The binder covers a mostly helical surface of a Phytophthora rubi RXLR effector containing a WY domain, where aromatic and aliphatic side chains form a patch bordered by charges. The binder has 74 residues and meets this patch with two helices.

Target: MDTNKRTIMWFRFTNGYRAKNGPGSFTDYEIYHLLRTKVADDKLALALEGLKQIPDVKNLAESVQKYQFKFWVSENQTPTSIAKLLGIPHNPSLVTERGPKDAILSQFYVLFAKEKKLTRSTTMR

Starting binder: DDDDDDERAFWRKLERIYEILKKRIDAALAAFDKKRDEGGDGDDDERERERRRLRHRLYREIFKILLDIVDAPQ

Modelled complex:
Amino acid sequence: MDTNKRTIMWFRFTNGYRAKNGPGSFTDYEIYHLLRTKVADDKLALALEGLKQIPDVKNLAESVQKYQFKFWVSENQTPTSIAKLLGIPHNPSLVTERGPKDAILSQFYVLFAKEKKLTRSTTMR
Amino acid sequence: DDDDDDERAFWRKLERIYEILKKRIDAALAAFDKKRDEGGDGDDDERERERRRLRHRLYREIFKILLDIVDAPQ
């Protein structure tokens, strides 16, 4: 699955359905796991990042992507393991241009750090 | 232009399929409602929860079918 016009149409149908029936009618969890039946996680991450450029589906794409990041944390993924999943080189000095993979990793890192801060704050350590 | 016509035709196809599948859901829910009425007494709250679960499952199948269509090879 990529960010083609037919994929955008599916997201538009989904967005319209949720607008009429509420987000609980077809949750971010259900959407993410349905999409995963068609596309590998690294390709899905790229597709969601691309859909954020389409104004009428941007908020839905961001919401599903945020769930993907939370799901990765729940599966004990780290920025290192996600960089490997996305095929990002370990040596940042070899990267001459920022791409969508780097944007995904950066956004995941922010959420990952927040989840670790909450864990440390709860333990008072 | 001609590329835009292909996209609009595909969109109209998806809309038509969605409406056909939605009518099938309406029929399935009507059948559920008829059995509830024929059963007479019962727990109305439980029957309403069952109806919502059925509707939810059926709509998830619609979006699964639509996803298969948009993801299909040309």

All structures and outcomes here are computed predictions, not measurements. Each step mutates the running best, and residues belong to the binder unless marked as the target's.

Step 1. Would H56N + D71V tighten or loosen the grip on the target?

Prediction: Tighten it. On helix 2, N56 trades histidine's hydrogen bonds to target E30 and the target S25 backbone for one to target Y17, which R55 now also bonds. V71 lies against target K38, as the aspartate does. Neither mutation can take sole credit, and both are carried forward.

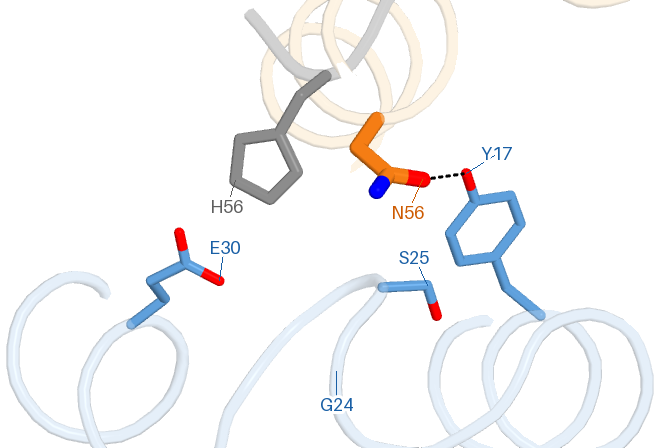
H56N beside target Y17, S25 and E30, with the old side chain gray, the new one orange and the target's residues blue. Only one of the repeated predictions is pictured each time, with dashes for its possible hydrogen bonds; the description keeps to bonds found in a majority of the models.

Step 2. Does F10Y + Y18I weaken or strengthen the grip?

Prediction: Weakens it. On helix 1, Y10 keeps target R6 but loses target M9. I18 still meets target F13, but W11 and L14 no longer do. Thinner hydrophobic cover probably explains the decline, and the pair is dropped.

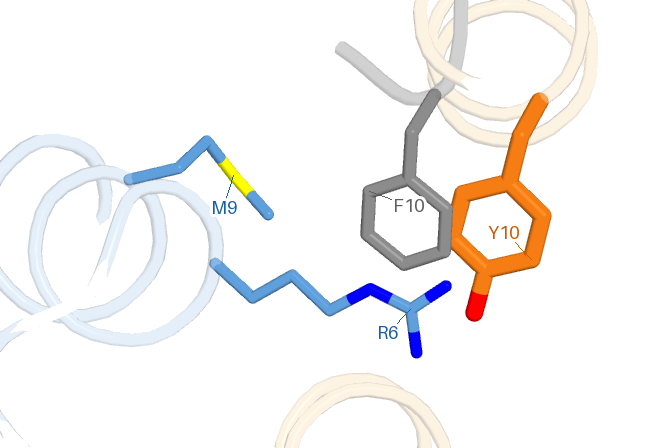
F10Y beside target R6 and M9.

Step 3. After L14F + R55Q + Y59F, does the binder attach better?

Prediction: No, less well. Position 14 retains target M9 and F13, and position 59 retains target Y17. Q55 keeps the hydrogen bond to target Y17 and adds one to target N21. These contacts do not explain the setback, and the running best stands.

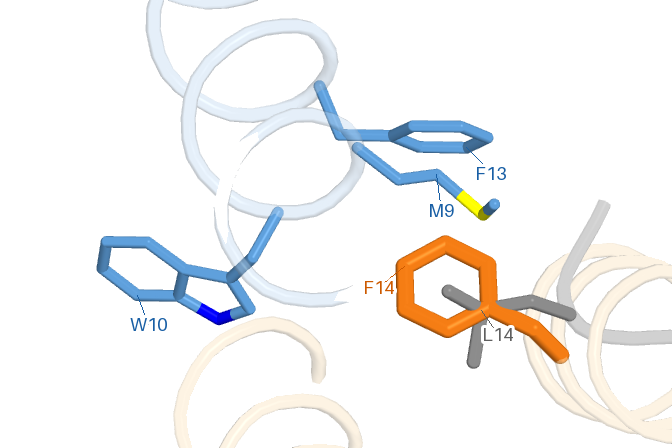
L14F beside target M9, W10 and F13.

Step 4. What does E7S + L67R do to affinity?

Prediction: Reduces it sharply. S7 gives up a salt bridge to target R6. R67 retains leucine's neighbours, target W10, L34, L35 and K38, and bonds to the target L34 backbone, but brings positive charge close to the lysine. D68 and V71 both lose that lysine, and R55 loses its bond to target Y17. Disrupted charge pairing plausibly hurts at both sites.

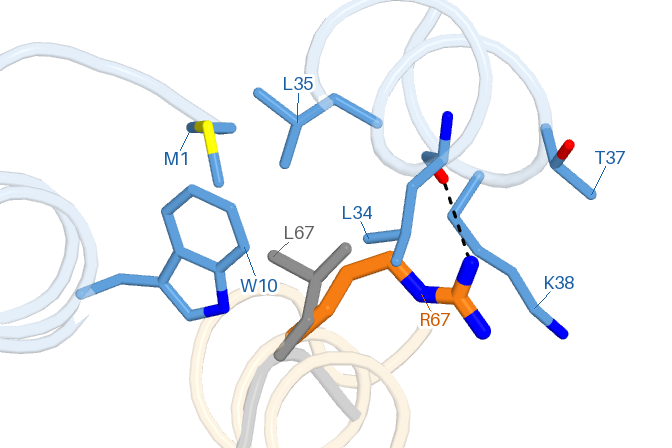
L67R among target W10, L34, L35 and K38.

Step 5. Is binding lost with W11K + L14Y + Y59F?

Prediction: No, it is gained. K11 keeps target M9 but lets go of target F13, as does L66. Y14 spans target M9 and F13, while F59 stays against target Y17. An aromatic ring at 14 may suit this patch, though step 3 shows that one guarantees no gain. All three mutations join the running best.

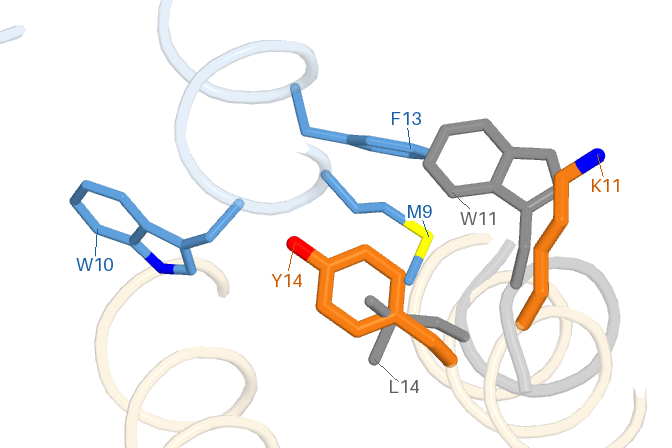
L14Y and W11K beside target M9, W10 and F13.

Step 6. Would R55F + K64A tighten or loosen the grip?

Prediction: Loosen it. F55 rests against target Y17 and N21 but cannot supply arginine's hydrogen bond to the tyrosine. A64 still reaches target L34, so the missing bond is the likelier cause. Neither mutation is kept.

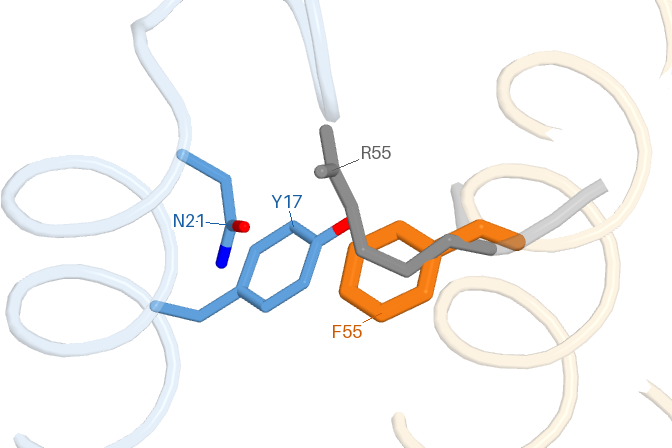
R55F beside target Y17 and N21.

Step 7. Does E15Y + R60A + P73S weaken or strengthen the grip?

Prediction: Weakens it greatly, and the binder cannot be placed reliably. In the running best, R60 bonds to the target S25 backbone, leans on target F26 and forms a salt bridge with target E30. E15 only grazes target F13, and loop residue P73 has no lasting contact, making the lost arginine the main suspect.

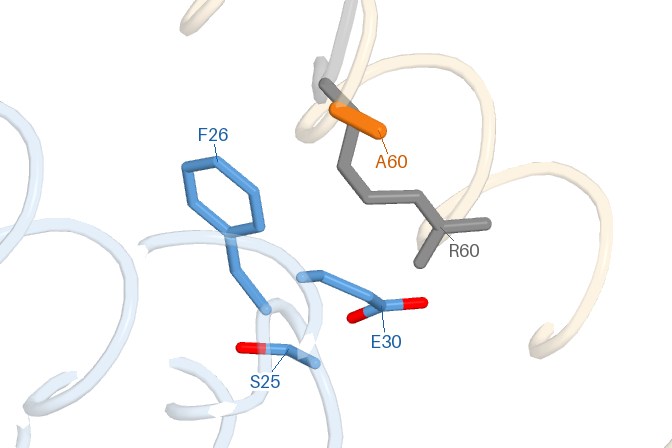
R60A near target S25, F26 and E30, with the variant laid onto the earlier pose.

Step 8. After Y14F + L66F + V71P, does the binder attach better?

Prediction: No, far less well, and its position becomes uncertain. Beforehand, Y14 covers target M9 and F13, L66 brushes target W10, and V71 meets target K38. Proline may distort the end of helix 2, or F66 may crowd the interface, but there are no dependable new contacts to decide.

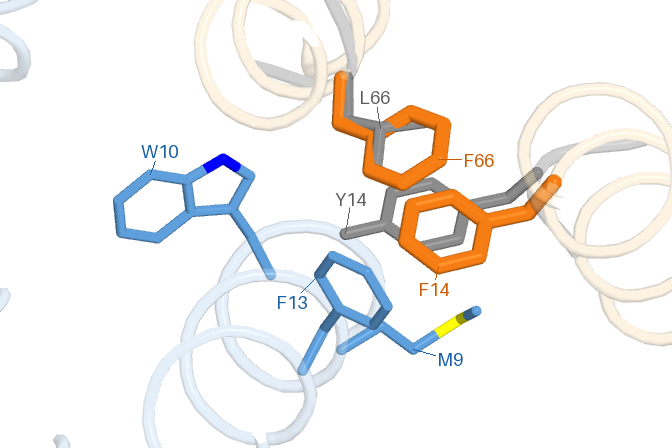
Y14F and L66F with target M9, W10 and F13.

Step 9. What does K11L + Y18F + R55S do to affinity?

Prediction: Reduces it substantially. Positions 11 and 18 keep target M9 and F13 respectively, although F10 loses target M9. The short S55 scarcely reaches target Y17, surrendering both the hydrogen bond there and contact with target N21. As in step 6, this suggests that position 55 benefits from a long hydrogen bond donor.

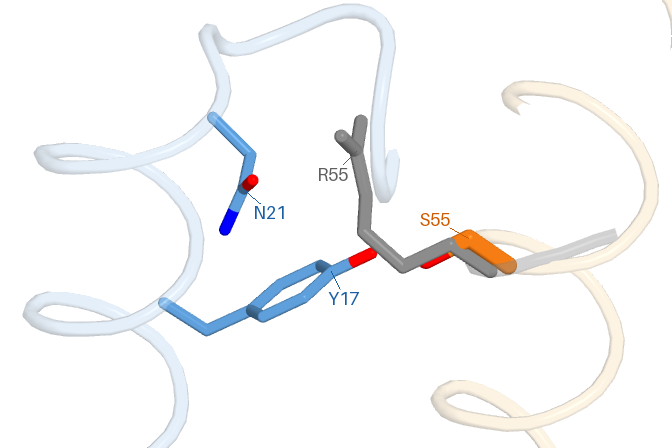
R55S beside target Y17 and N21.

Step 10. Is binding lost with Y14F + E48K?

Prediction: No, it is roughly preserved. F14 keeps target M9 and F13 and adds target W10, while F10 loses target M9. Position 48 has no steady contact either way. The hydroxyl at 14 seems dispensable, which shifts suspicion in step 8 toward L66F or V71P. The running best is unchanged.

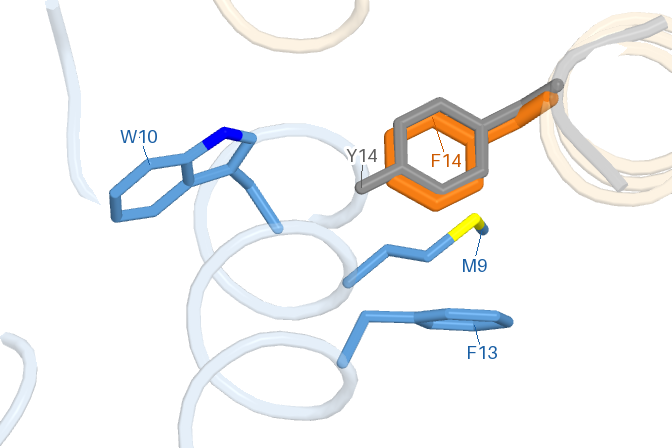
Y14F beside target M9, W10 and F13.

Step 11. Would N56F + R60Y + F63L tighten or loosen the grip?

Prediction: Loosen it severely, leaving no trustworthy bound arrangement. The mutations remove the amide that bonds to target Y17, the charge that pairs with target E30, and the ring nestled among target W10, F13, T14, Y17 and F26. Any of these losses on helix 2 could contribute.

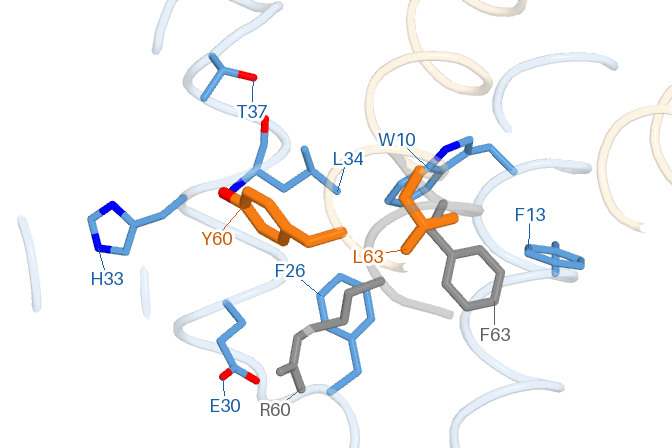
F63L and R60Y with target W10, F13, F26 and E30.

Step 12. Does I17T + K64A weaken or strengthen the grip?

Prediction: Neither, it is essentially unchanged. Position 17 on helix 1 makes no stable contact before or after, and A64 touches target L34 as the lysine does. This tolerance points to R55F as the trouble in step 6. The pair is not carried forward.

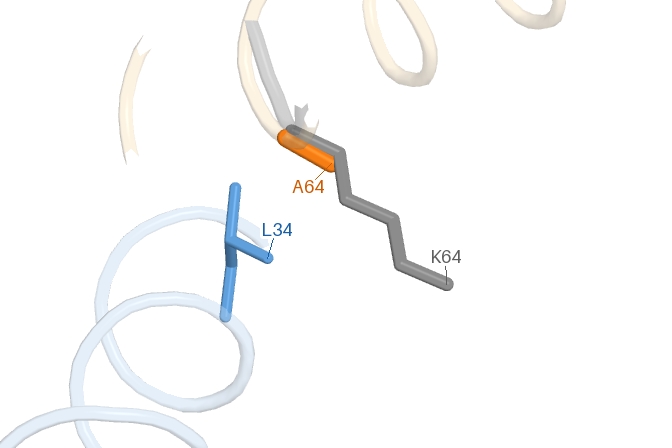
K64A beside target L34.

Step 13. After F63L + D68Y + V71G, does the binder attach better?

Prediction: No, much less well. L63 keeps its backbone hydrogen bond to target W10 and its contacts with target T14 and F26, but stops nestling against target W10, F13 and Y17. Y68 forfeits the salt bridge to target K38, G71 loses that lysine too, and V70 loses target W10. New contacts from the tail, at P73 and Q74, apparently cannot compensate.

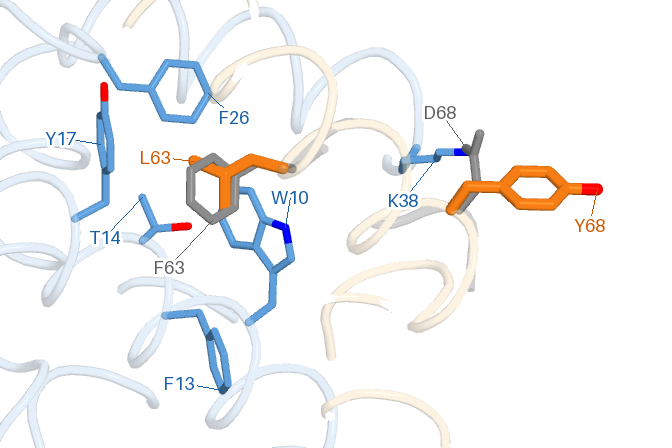
F63L and D68Y with target W10, F13, T14, Y17, F26 and K38.

Step 14. What does L66I + L67E do to affinity?

Prediction: Reduces it drastically, and no clear binding mode emerges. L66 only skims target W10, whereas L67 sits among target W10, L34, L35 and K38. Together with step 4, this suggests that the largely oily site disfavors charge of either sign, although neither step isolates position 67.

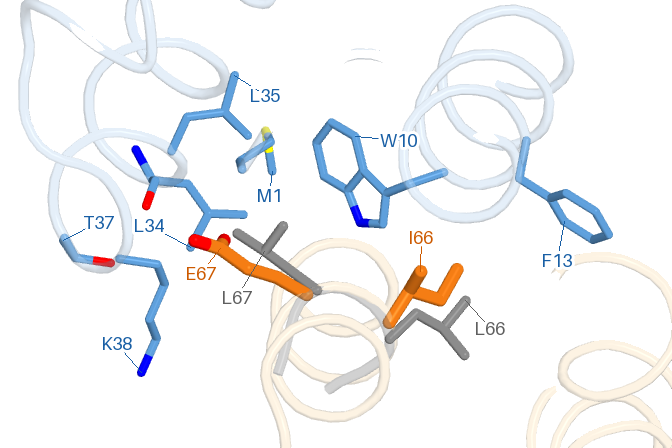
L67E and L66I near target W10, L34, L35 and K38, with the variant laid onto the earlier pose.

Step 15. Is binding lost with D4P + R60A + D68T?

Prediction: Yes, it declines steeply, and the binder sits differently. A60 touches target L34 instead of target S25, F26 and E30. T68 loses the salt bridge to target K38, and P4 loses a faint contact with target K5. The two missing salt bridges may help hold helix 2 in register.

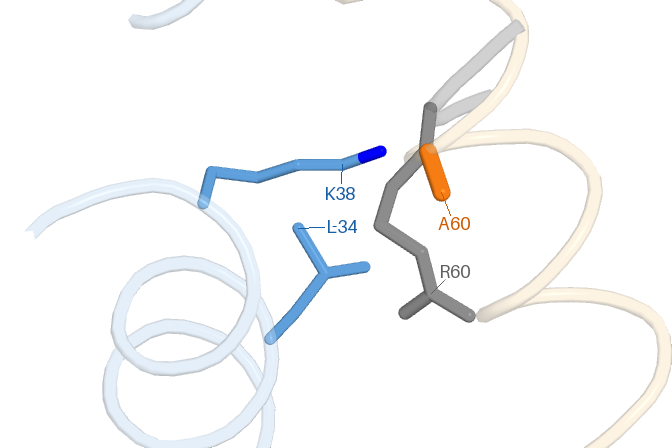
R60A near target L34 and K38, with the old binder laid onto the new pose.

Step 16. Would E7L + R60E tighten or loosen the grip?

Prediction: Loosen it greatly, with the binder's placement unresolved. Leucine cannot reproduce the salt bridge from E7 to target R6, and in the old arrangement E60 would face the like charge of target E30. Every replacement of R60 accompanies a large predicted decline, though always alongside other mutations.

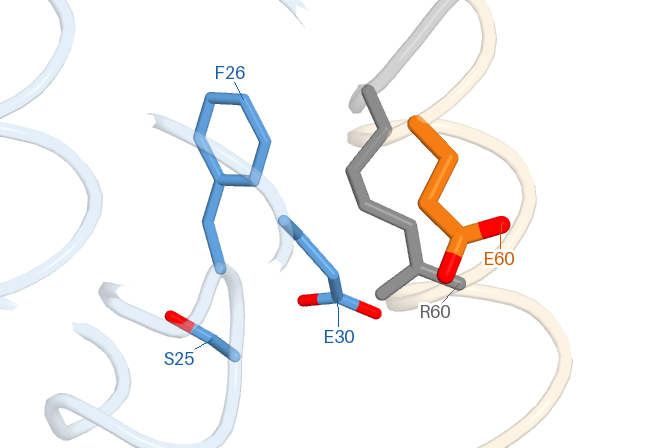
R60E near target S25, F26 and E30, with the variant laid onto the earlier pose.

The overall best is the design from step 5, carrying W11K + L14Y + H56N + Y59F + D71V. It is predicted to bind far better than the start, with a confidently modelled interface.

Final binder: DDDDDDERAFKRKYERIYEILKKRIDAALAAFDKKRDEGGDGDDDERERERRRLRNRLFREIFKILLDIVVAPQ

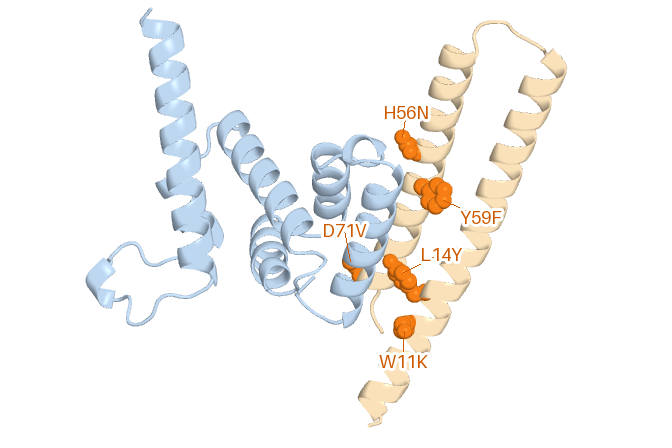
The whole final complex, with the target pale blue, the binder pale orange and side chains that differ from the start as orange spheres.

The predictions favor a hydrophobic centre on helix 2, with phenylalanine at 63 among the target's aromatic rings and leucine at 67 against target W10, L34 and L35, supported by F59, V70 and V71. On helix 1, F10, Y18 and either tyrosine or phenylalanine at 14 cover the patch around target M9 and F13.

Around this centre they favor complementary charges: R60 opposite target E30, D68 opposite target K38, and E7 opposite target R6. R55 and N56 supply hydrogen bonds to target Y17, while positions 17, 48 and 64 appear tolerant. Because the mutations come in groups, these roles are inferences, but the predictions argue against replacing R60, shrinking F63, charging position 67, removing the donor at 55, or putting proline or glycine at 71.